Designing a minibinder against a VOC family protein

The target is a VOC family protein from a Dehalococcoidia bacterium: MIVFEDIYHVGIIVPDIEAAMRELGSRFGVGWRDPSTANVLVRDHMGERMLSPRVTFCDQSTPIALELIEALPDTVWQCGEGSQLHHFGLYVDSVEEAIGDLGAGMTLEMAGLDRDGMLAGFCYVNDAVGVRMELVERGGLPPLKD

The starting binder is: MLAAILKRKKEEVILYFDEDDDGYPALFKIETKNAGYLSIFFKQIINLADDIDEAKEELKEFAENNGFTLEFEEVEQ

Predicted starting complex, target first:
Amino acid sequence: MIVFEDIYHVGIIVPDIEAAMRELGSRFGVGWRDPSTANVLVRDHMGERMLSPRVTFCDQSTPIALELIEALPDTVWQCGEGSQLHHFGLYVDSVEEAIGDLGAGMTLEMAGLDRDGMLAGFCYVNDAVGVRMELVERGGLPPLKD
Amino acid sequence: MLAAILKRKKEEVILYFDEDDDGYPALFKIETKNAGYLSIFFKQIINLADDIDEAKEELKEFAENNGFTLEFEEVEQ
């Protein structure tokens, strides 16, 4: 179930992550972690594939964190001109269950996969009004802010 | 059980992982300092590896690509 109180971050897609860190860092008075990338196995509109998003989070302790993701064409992380406010990120207990509970008018845009090709870890969903959410499995893992 | 200890600047991660009943790597616990946002990446690395040696190699690649130091330690369960 999607619960407003479980929102923990806002994600922004940016064409140049280092430039965005400087500009938004100055605007909001926040520092940033070093950008990181890793391979993730996903299913999206192109099928099953490995993608390598490049991401960072602000290093300020706030109730809601800012996430920057460097734009990646032909993925959910693509953007048009400039930066795009992209999603709310929130915890769920199970991505598979949350996807099974999606109501009419919500669509699955991308999901992480486990070794058996089953949906796990995270997903992006969108609704008819254009609000995107990233659902992230809580799974006993520590919170983003430690 | 193995502990992988990754560090860069202010960020620290300890991954506790071992083989599950079927012999595949399984992540039992993550401890983070300023690095919780990376937990998805580590879950993917451990869950996709075919065995412990592959998990270690993938963690080494992650550490090299992202500027972490990496040490492995055997720990009691």

All structures and binding changes here are computed predictions, not measurements.

Problem: How does a binder with glutamate 11 to glycine and glycine 36 to valine compare with its parent, the starting design?

Solution: It is predicted to bind far more weakly and is dropped. In the parent, Glu11 rests against target Arg33, and the Gly36 backbone hydrogen-bonds to target Asp146. The mutant cannot be placed reliably, and neither substitution can be blamed alone.

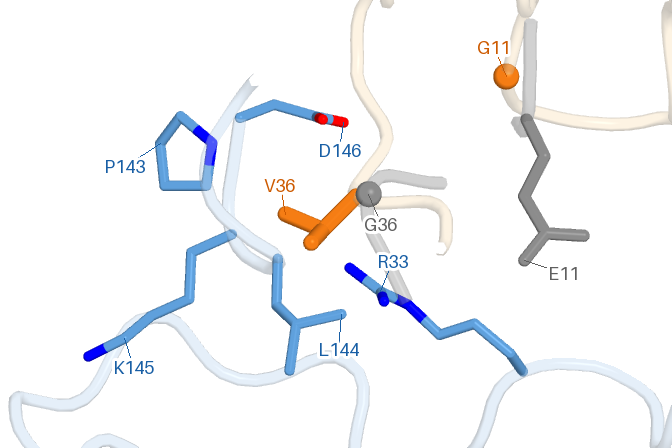
Glutamate 11 to glycine and glycine 36 to valine on the parent's pose, with old side chains gray, new ones orange and target residues, including Arg33 and Asp146, blue. Dashes in these pictures mark polar contacts in a single prediction; the text counts only contacts that most of the models share.

Problem: Does threonine 32 to serine improve, impair or maintain binding?

Solution: It likely maintains predicted binding, and the parent stays. Thr32 contacts target Pro142 and hydrogen-bonds to target Asp146, whereas serine only grazes the proline, suggesting these contacts matter little here.

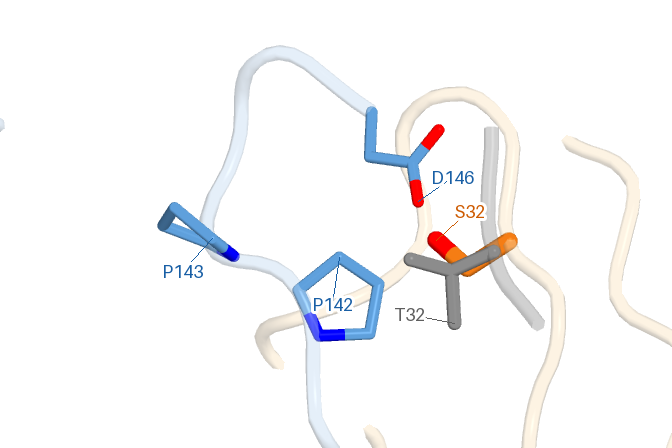
Threonine 32 to serine, near target Pro142 and Asp146.

Problem: What is the impact of asparagine 66 to histidine?

Solution: Strongly negative, the model predicts, so Asn66 stays. It lies against target Ser36 and hydrogen-bonds to the backbone of target Thr37. The mutant has no dependable pose, perhaps because a ring cannot reproduce the amide's fit.

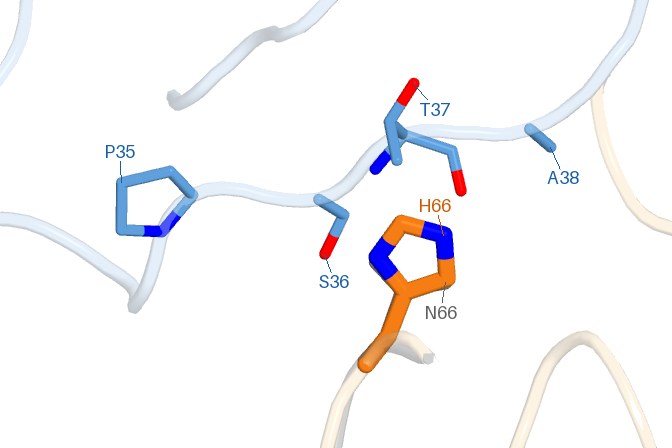
Asparagine 66 to histidine on the parent's pose, near target Ser36 and Thr37.

Problem: How does the mutant with glycine 36 to histidine and phenylalanine 41 to tryptophan bind?

Solution: It is predicted to bind more tightly and becomes the parent. The pose shifts, and binder position 36 trades its backbone bond to target Asp146 for packing and a hydrogen bond with target Tyr91. Trp41 keeps an aromatic ring on the nonpolar patch of target Ala38, Val40, Pro53 and Val55. Either substitution could supply the gain.

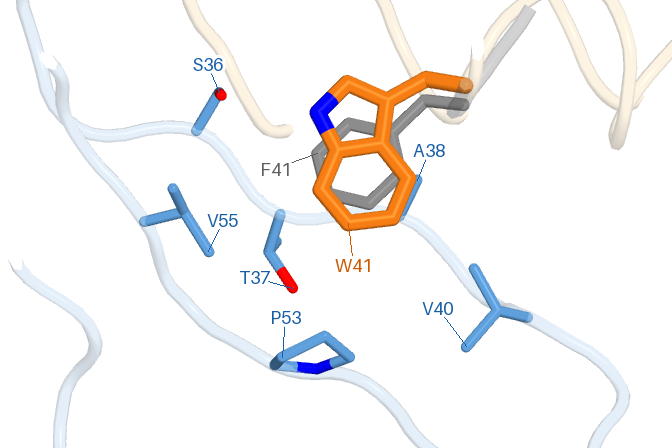
Phenylalanine 41 to tryptophan, among target Ala38, Val40, Pro53 and Val55.

Problem: Does phenylalanine 62 to isoleucine help, hurt or change nothing?

Solution: It is expected to hurt binding badly, so Phe62 stays. Its ring sits on target Ala38, and the mutant finds no convincing placement. A shorter, branched side chain may fail to fill that space.

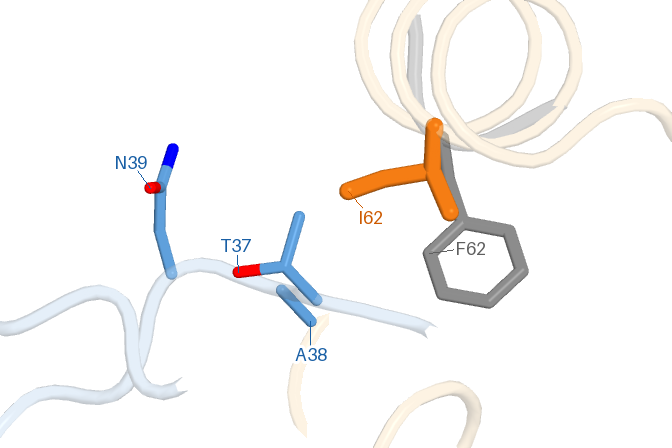
Phenylalanine 62 to isoleucine on the parent's pose, near target Ala38.

Problem: What is the combined impact of arginine 8 to valine, aspartate 22 to leucine and lysine 43 to leucine?

Solution: The prediction is strongly negative, and all are dropped. Arg8 hydrogen-bonds to the backbone of target Asp34 and Pro35, which valine's side chain cannot do. Lys43 touches target Gly139 and Leu141, while Asp22 has no steady partner. Without a reliable mutant pose, the cause remains open.

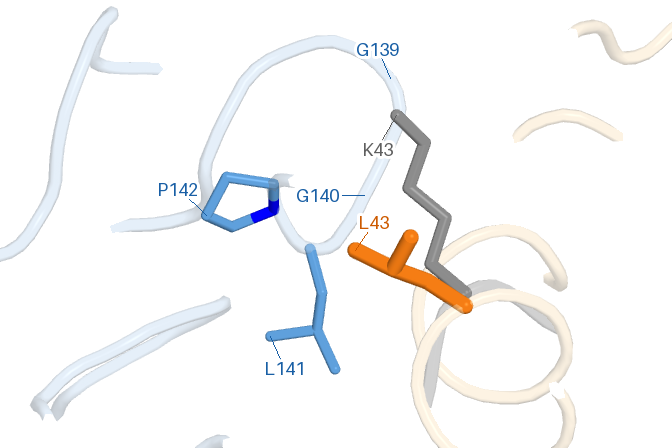
Lysine 43 to leucine on the parent's pose, near target Gly139 and Leu141.

Problem: How does the lysine 9 to glutamate mutant compare with the parent?

Solution: Its modelled binding is weaker, so Lys9 stays. A salt bridge with target Asp34 gives way to two neighbouring negative charges, which probably repel.

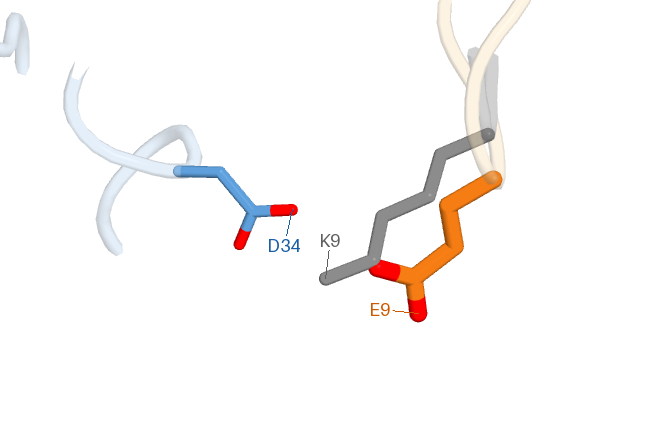
Lysine 9 to glutamate, beside target Asp34.

Problem: Do glutamate 11 to tryptophan, leucine 38 to tyrosine and tryptophan 41 to methionine improve, impair or maintain binding?

Solution: They are predicted to impair it severely and are discarded. In the parent, Glu11 forms a salt bridge with target Arg33, Leu38 brushes target Ser36, and Trp41 covers the nonpolar patch. Losing the charge or the ring could matter, but the mutant's pose is too uncertain to tell.

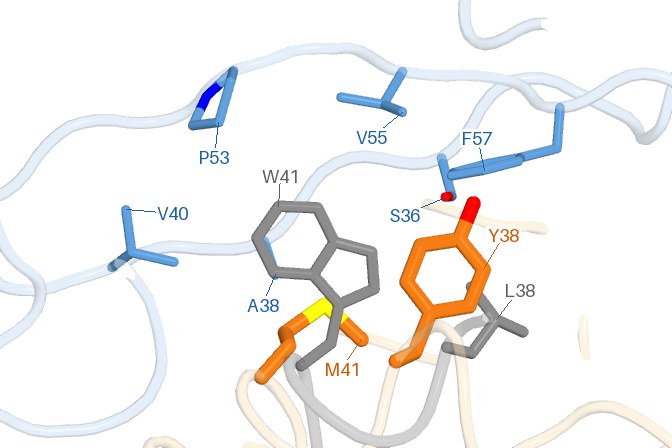
Tryptophan 41 to methionine and leucine 38 to tyrosine on the parent's pose, near target Ser36, Val40 and Val55.

Problem: What effect do isoleucine 30 to tyrosine and tyrosine 37 to tryptophan have?

Solution: A large negative one is predicted, and the parent stays. Tyr30 hydrogen-bonds to the backbone of target Gly139, which isoleucine hardly reaches. Trp37 keeps target Phe57 but leaves target Arg33 for Ser36 and Val55, and binder Trp41 loses target Pro53. These contacts do not readily explain so large a loss.

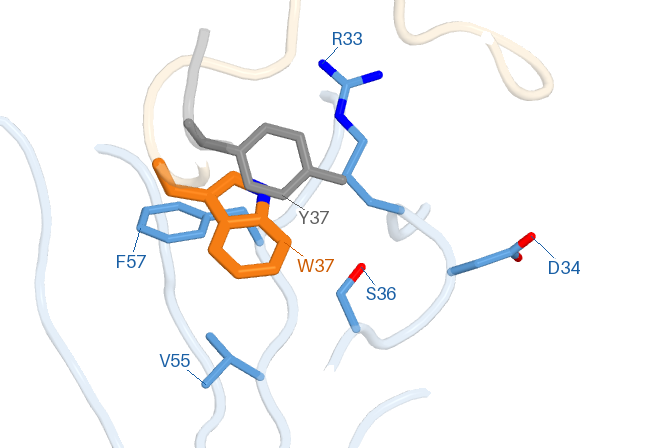
Tyrosine 37 to tryptophan, near target Arg33, Val55 and Phe57.

Problem: How does the glutamine 44 to methionine mutant bind?

Solution: It is predicted to bind more tightly and becomes the parent. Gln44 touches target Val40 and hydrogen-bonds to the backbone of target Leu41. Methionine gives up that bond but nestles among target Val40, Gly112, Gly121 and Phe122. This largely nonpolar site seems to prefer a flexible hydrophobic chain to an amide.

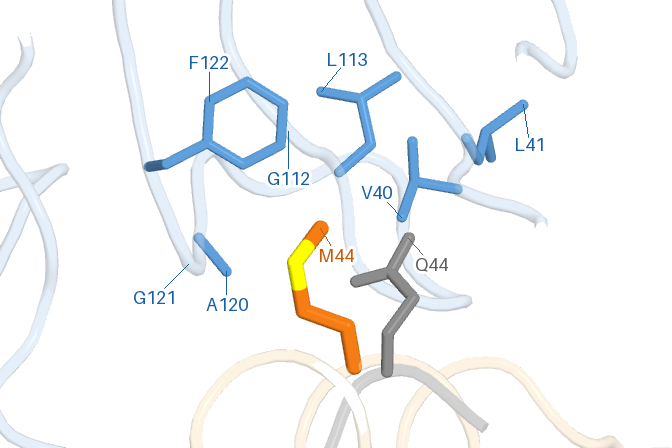
Glutamine 44 to methionine, among target Val40, Gly112, Gly121 and Phe122.

Problem: Do lysine 43 to arginine and isoleucine 46 to methionine strengthen, weaken or preserve binding?

Solution: They are expected to strengthen it, and both carry forward. Arg43 replaces a salt bridge to target Glu137 with hydrogen bonds to the backbone of target Glu137 and Arg138. Binder position 46 keeps its backbone bond to target Arg115, and Trp41 gains a hydrogen bond to target Ser36. The credit cannot be divided.

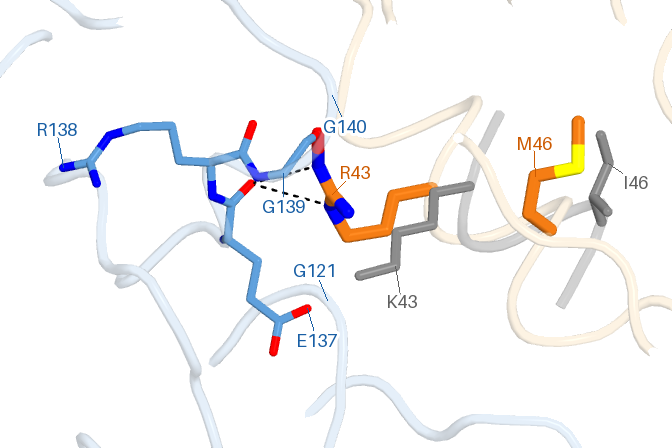
Lysine 43 to arginine and isoleucine 46 to methionine, with target Glu137 and Arg138.

Problem: What is the impact of threonine 32 to serine in this parent?

Solution: Negative, by the prediction, so Thr32 stays. It has no steady target contact here, and serine merely brushes target Lys145. However, binder Lys9 and Glu11 lose their salt bridges, which may explain why a previously neutral substitution now costs something.

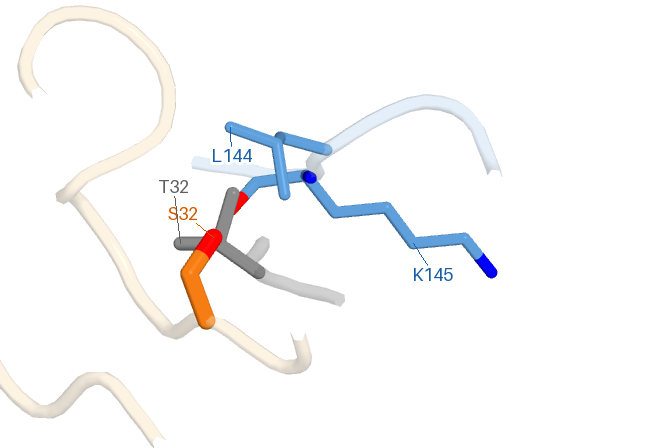
Threonine 32 to serine, near target Leu144 and Lys145.

Problem: How does a mutant with alanine 35 to serine, leucine 48 to glutamate and phenylalanine 62 to tyrosine compare?

Solution: Its computed binding is far weaker, with no trustworthy pose, and it is dropped. Ala35 only skims target Arg33, but Leu48 lies against target Leu41, Met50 and Asp114, plausibly poor company for a negative charge. Altering Phe62 beside target Ala38 could also contribute.

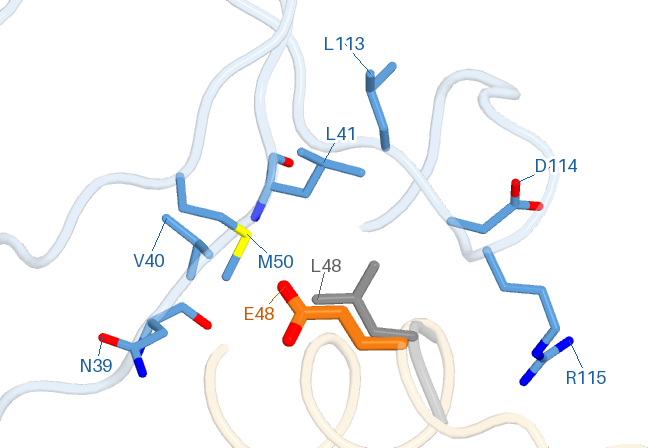
Leucine 48 to glutamate on the parent's pose, near target Leu41, Met50 and Asp114.

Problem: Do histidine 36 to glycine, arginine 43 to isoleucine and aspartate 51 to serine improve, impair or maintain binding?

Solution: They likely improve predicted binding, giving a new parent. His36 by now has no steady partner, and glycine lightly touches target Tyr91 and Asp146. Ile43 exchanges arginine's hydrogen bonds for packing on target Gly139, while neither residue at binder position 51 holds a target contact. Binder Lys10 gains a salt bridge with target Asp59 but also nears the like-charged target Arg33. No single cause stands out.

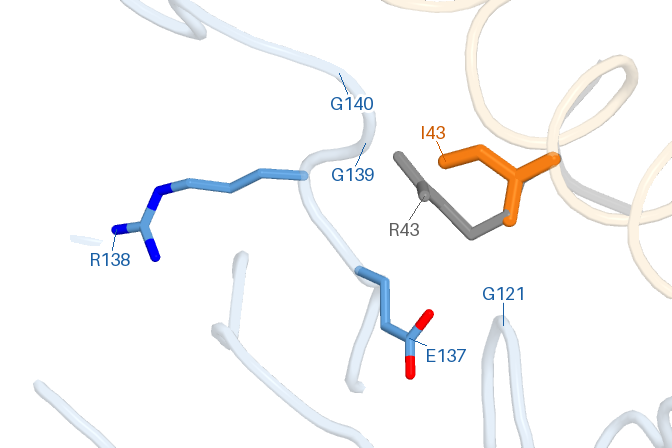
Arginine 43 to isoleucine, near target Glu137, Arg138 and Gly139.

Problem: What effect do tryptophan 41 to aspartate and leucine 48 to glutamine have?

Solution: A strongly negative one is predicted, and neither is kept. Trp41 covers the nonpolar patch, and Leu48 meets target Leu41 and Met50. The mutant cannot be positioned with confidence, probably because polar groups would shed water there with little in return.

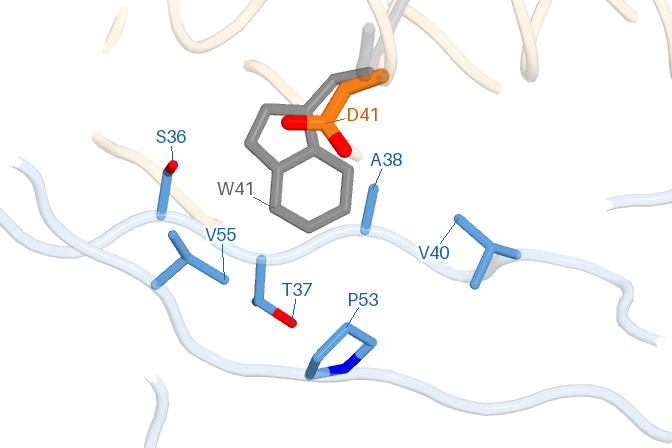
Tryptophan 41 to aspartate on the parent's pose, near target Val40, Pro53 and Val55.

Problem: How does the mutant with tryptophan 41 to isoleucine and methionine 44 to tyrosine bind?

Solution: Far more weakly, the model predicts, so the parent stays. The pose is uncertain, but isoleucine may underfill the patch beneath Trp41, or a rigid tyrosine may crowd target Val40, Gly112 and Phe122, where Met44 fits.

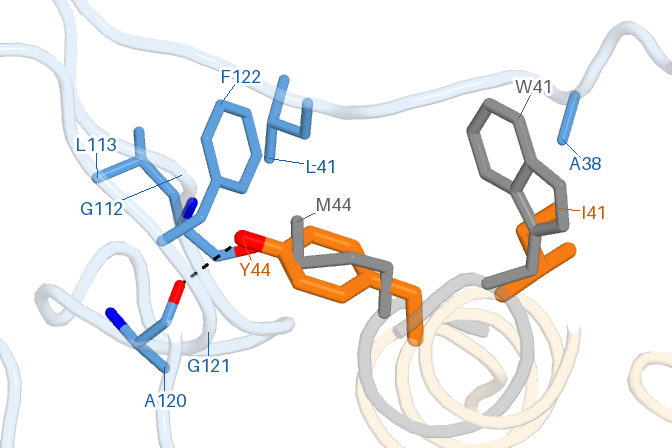
Tryptophan 41 to isoleucine and methionine 44 to tyrosine, near target Ala38, Gly112 and Phe122.

Problem: Do asparagine 34 to glutamate and alanine 35 to valine help, hurt or change nothing?

Solution: They are expected to hurt binding and are dropped. Binder position 34 loses its backbone hydrogen bonds to target Arg33 and Asp146 and simply leans on the arginine. Val35 reaches target Tyr8, but binder Lys9 loses its salt bridge. The new packing apparently fails to repay the lost polar contacts.

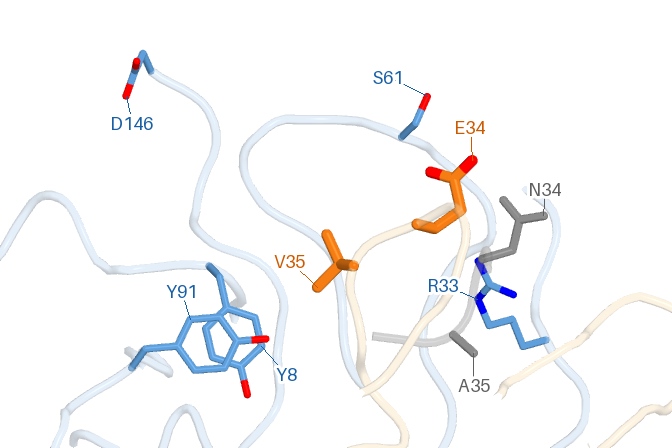
Asparagine 34 to glutamate and alanine 35 to valine, near target Tyr8, Arg33 and Asp146.

Problem: What is the impact of methionine 46 to glutamine?

Solution: Strongly negative in the model, so Met46 stays. The mutant has no reliable pose, and the parent's backbone bond from this position to target Arg115 does not explain why. Since isoleucine and methionine are both tolerated, a hydrophobic side chain may support the binder's own fold.

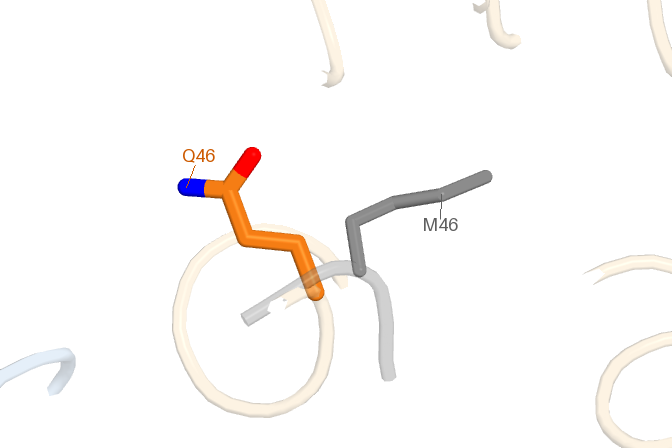
Methionine 46 to glutamine, laid onto the parent's pose.

The best design, predicted to bind far better than the start, carries Trp41, Ile43, Met44, Met46 and Ser51, with Gly36 restored: MLAAILKRKKEEVILYFDEDDDGYPALFKIETKNAGYLSIWFIMIMNLADSIDEAKEELKEFAENNGFTLEFEEVEQ

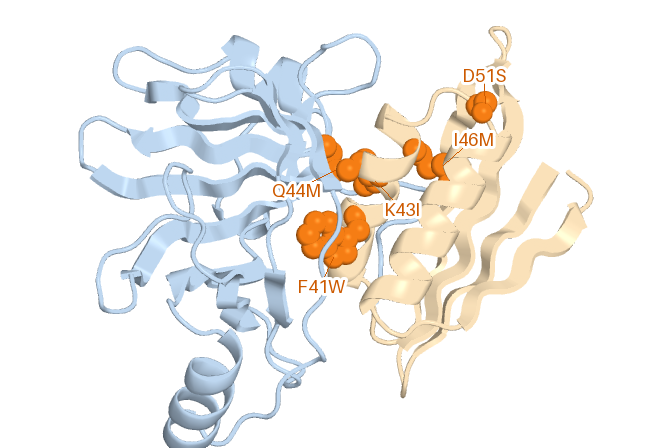
The final complex, with the target pale blue, the binder pale orange and side chains that differ from the start as orange spheres.

What does this target want from a binder? The predictions favor a hydrophobic face on the binder's first helix: a large aromatic at 41 over target Ala38, Val40, Pro53 and Val55, methionine at 44 against target Phe122, and leucine at 48 beside target Leu41 and Met50. They also favor keeping binder Phe62, Asn66, a hydrophobic residue at 46 and, less certainly, Tyr37. Binder positions 36 and 43 accept quite different side chains.

Around that face, the predictions favor a positive charge at binder position 9 opposite target Asp34, and probably the polar contacts of binder Arg8, Glu11 and Asn34, though these are changed only in combination. They argue against an acid at binder position 9, polar replacements at 41 and 48, and trading established polar contacts for extra packing.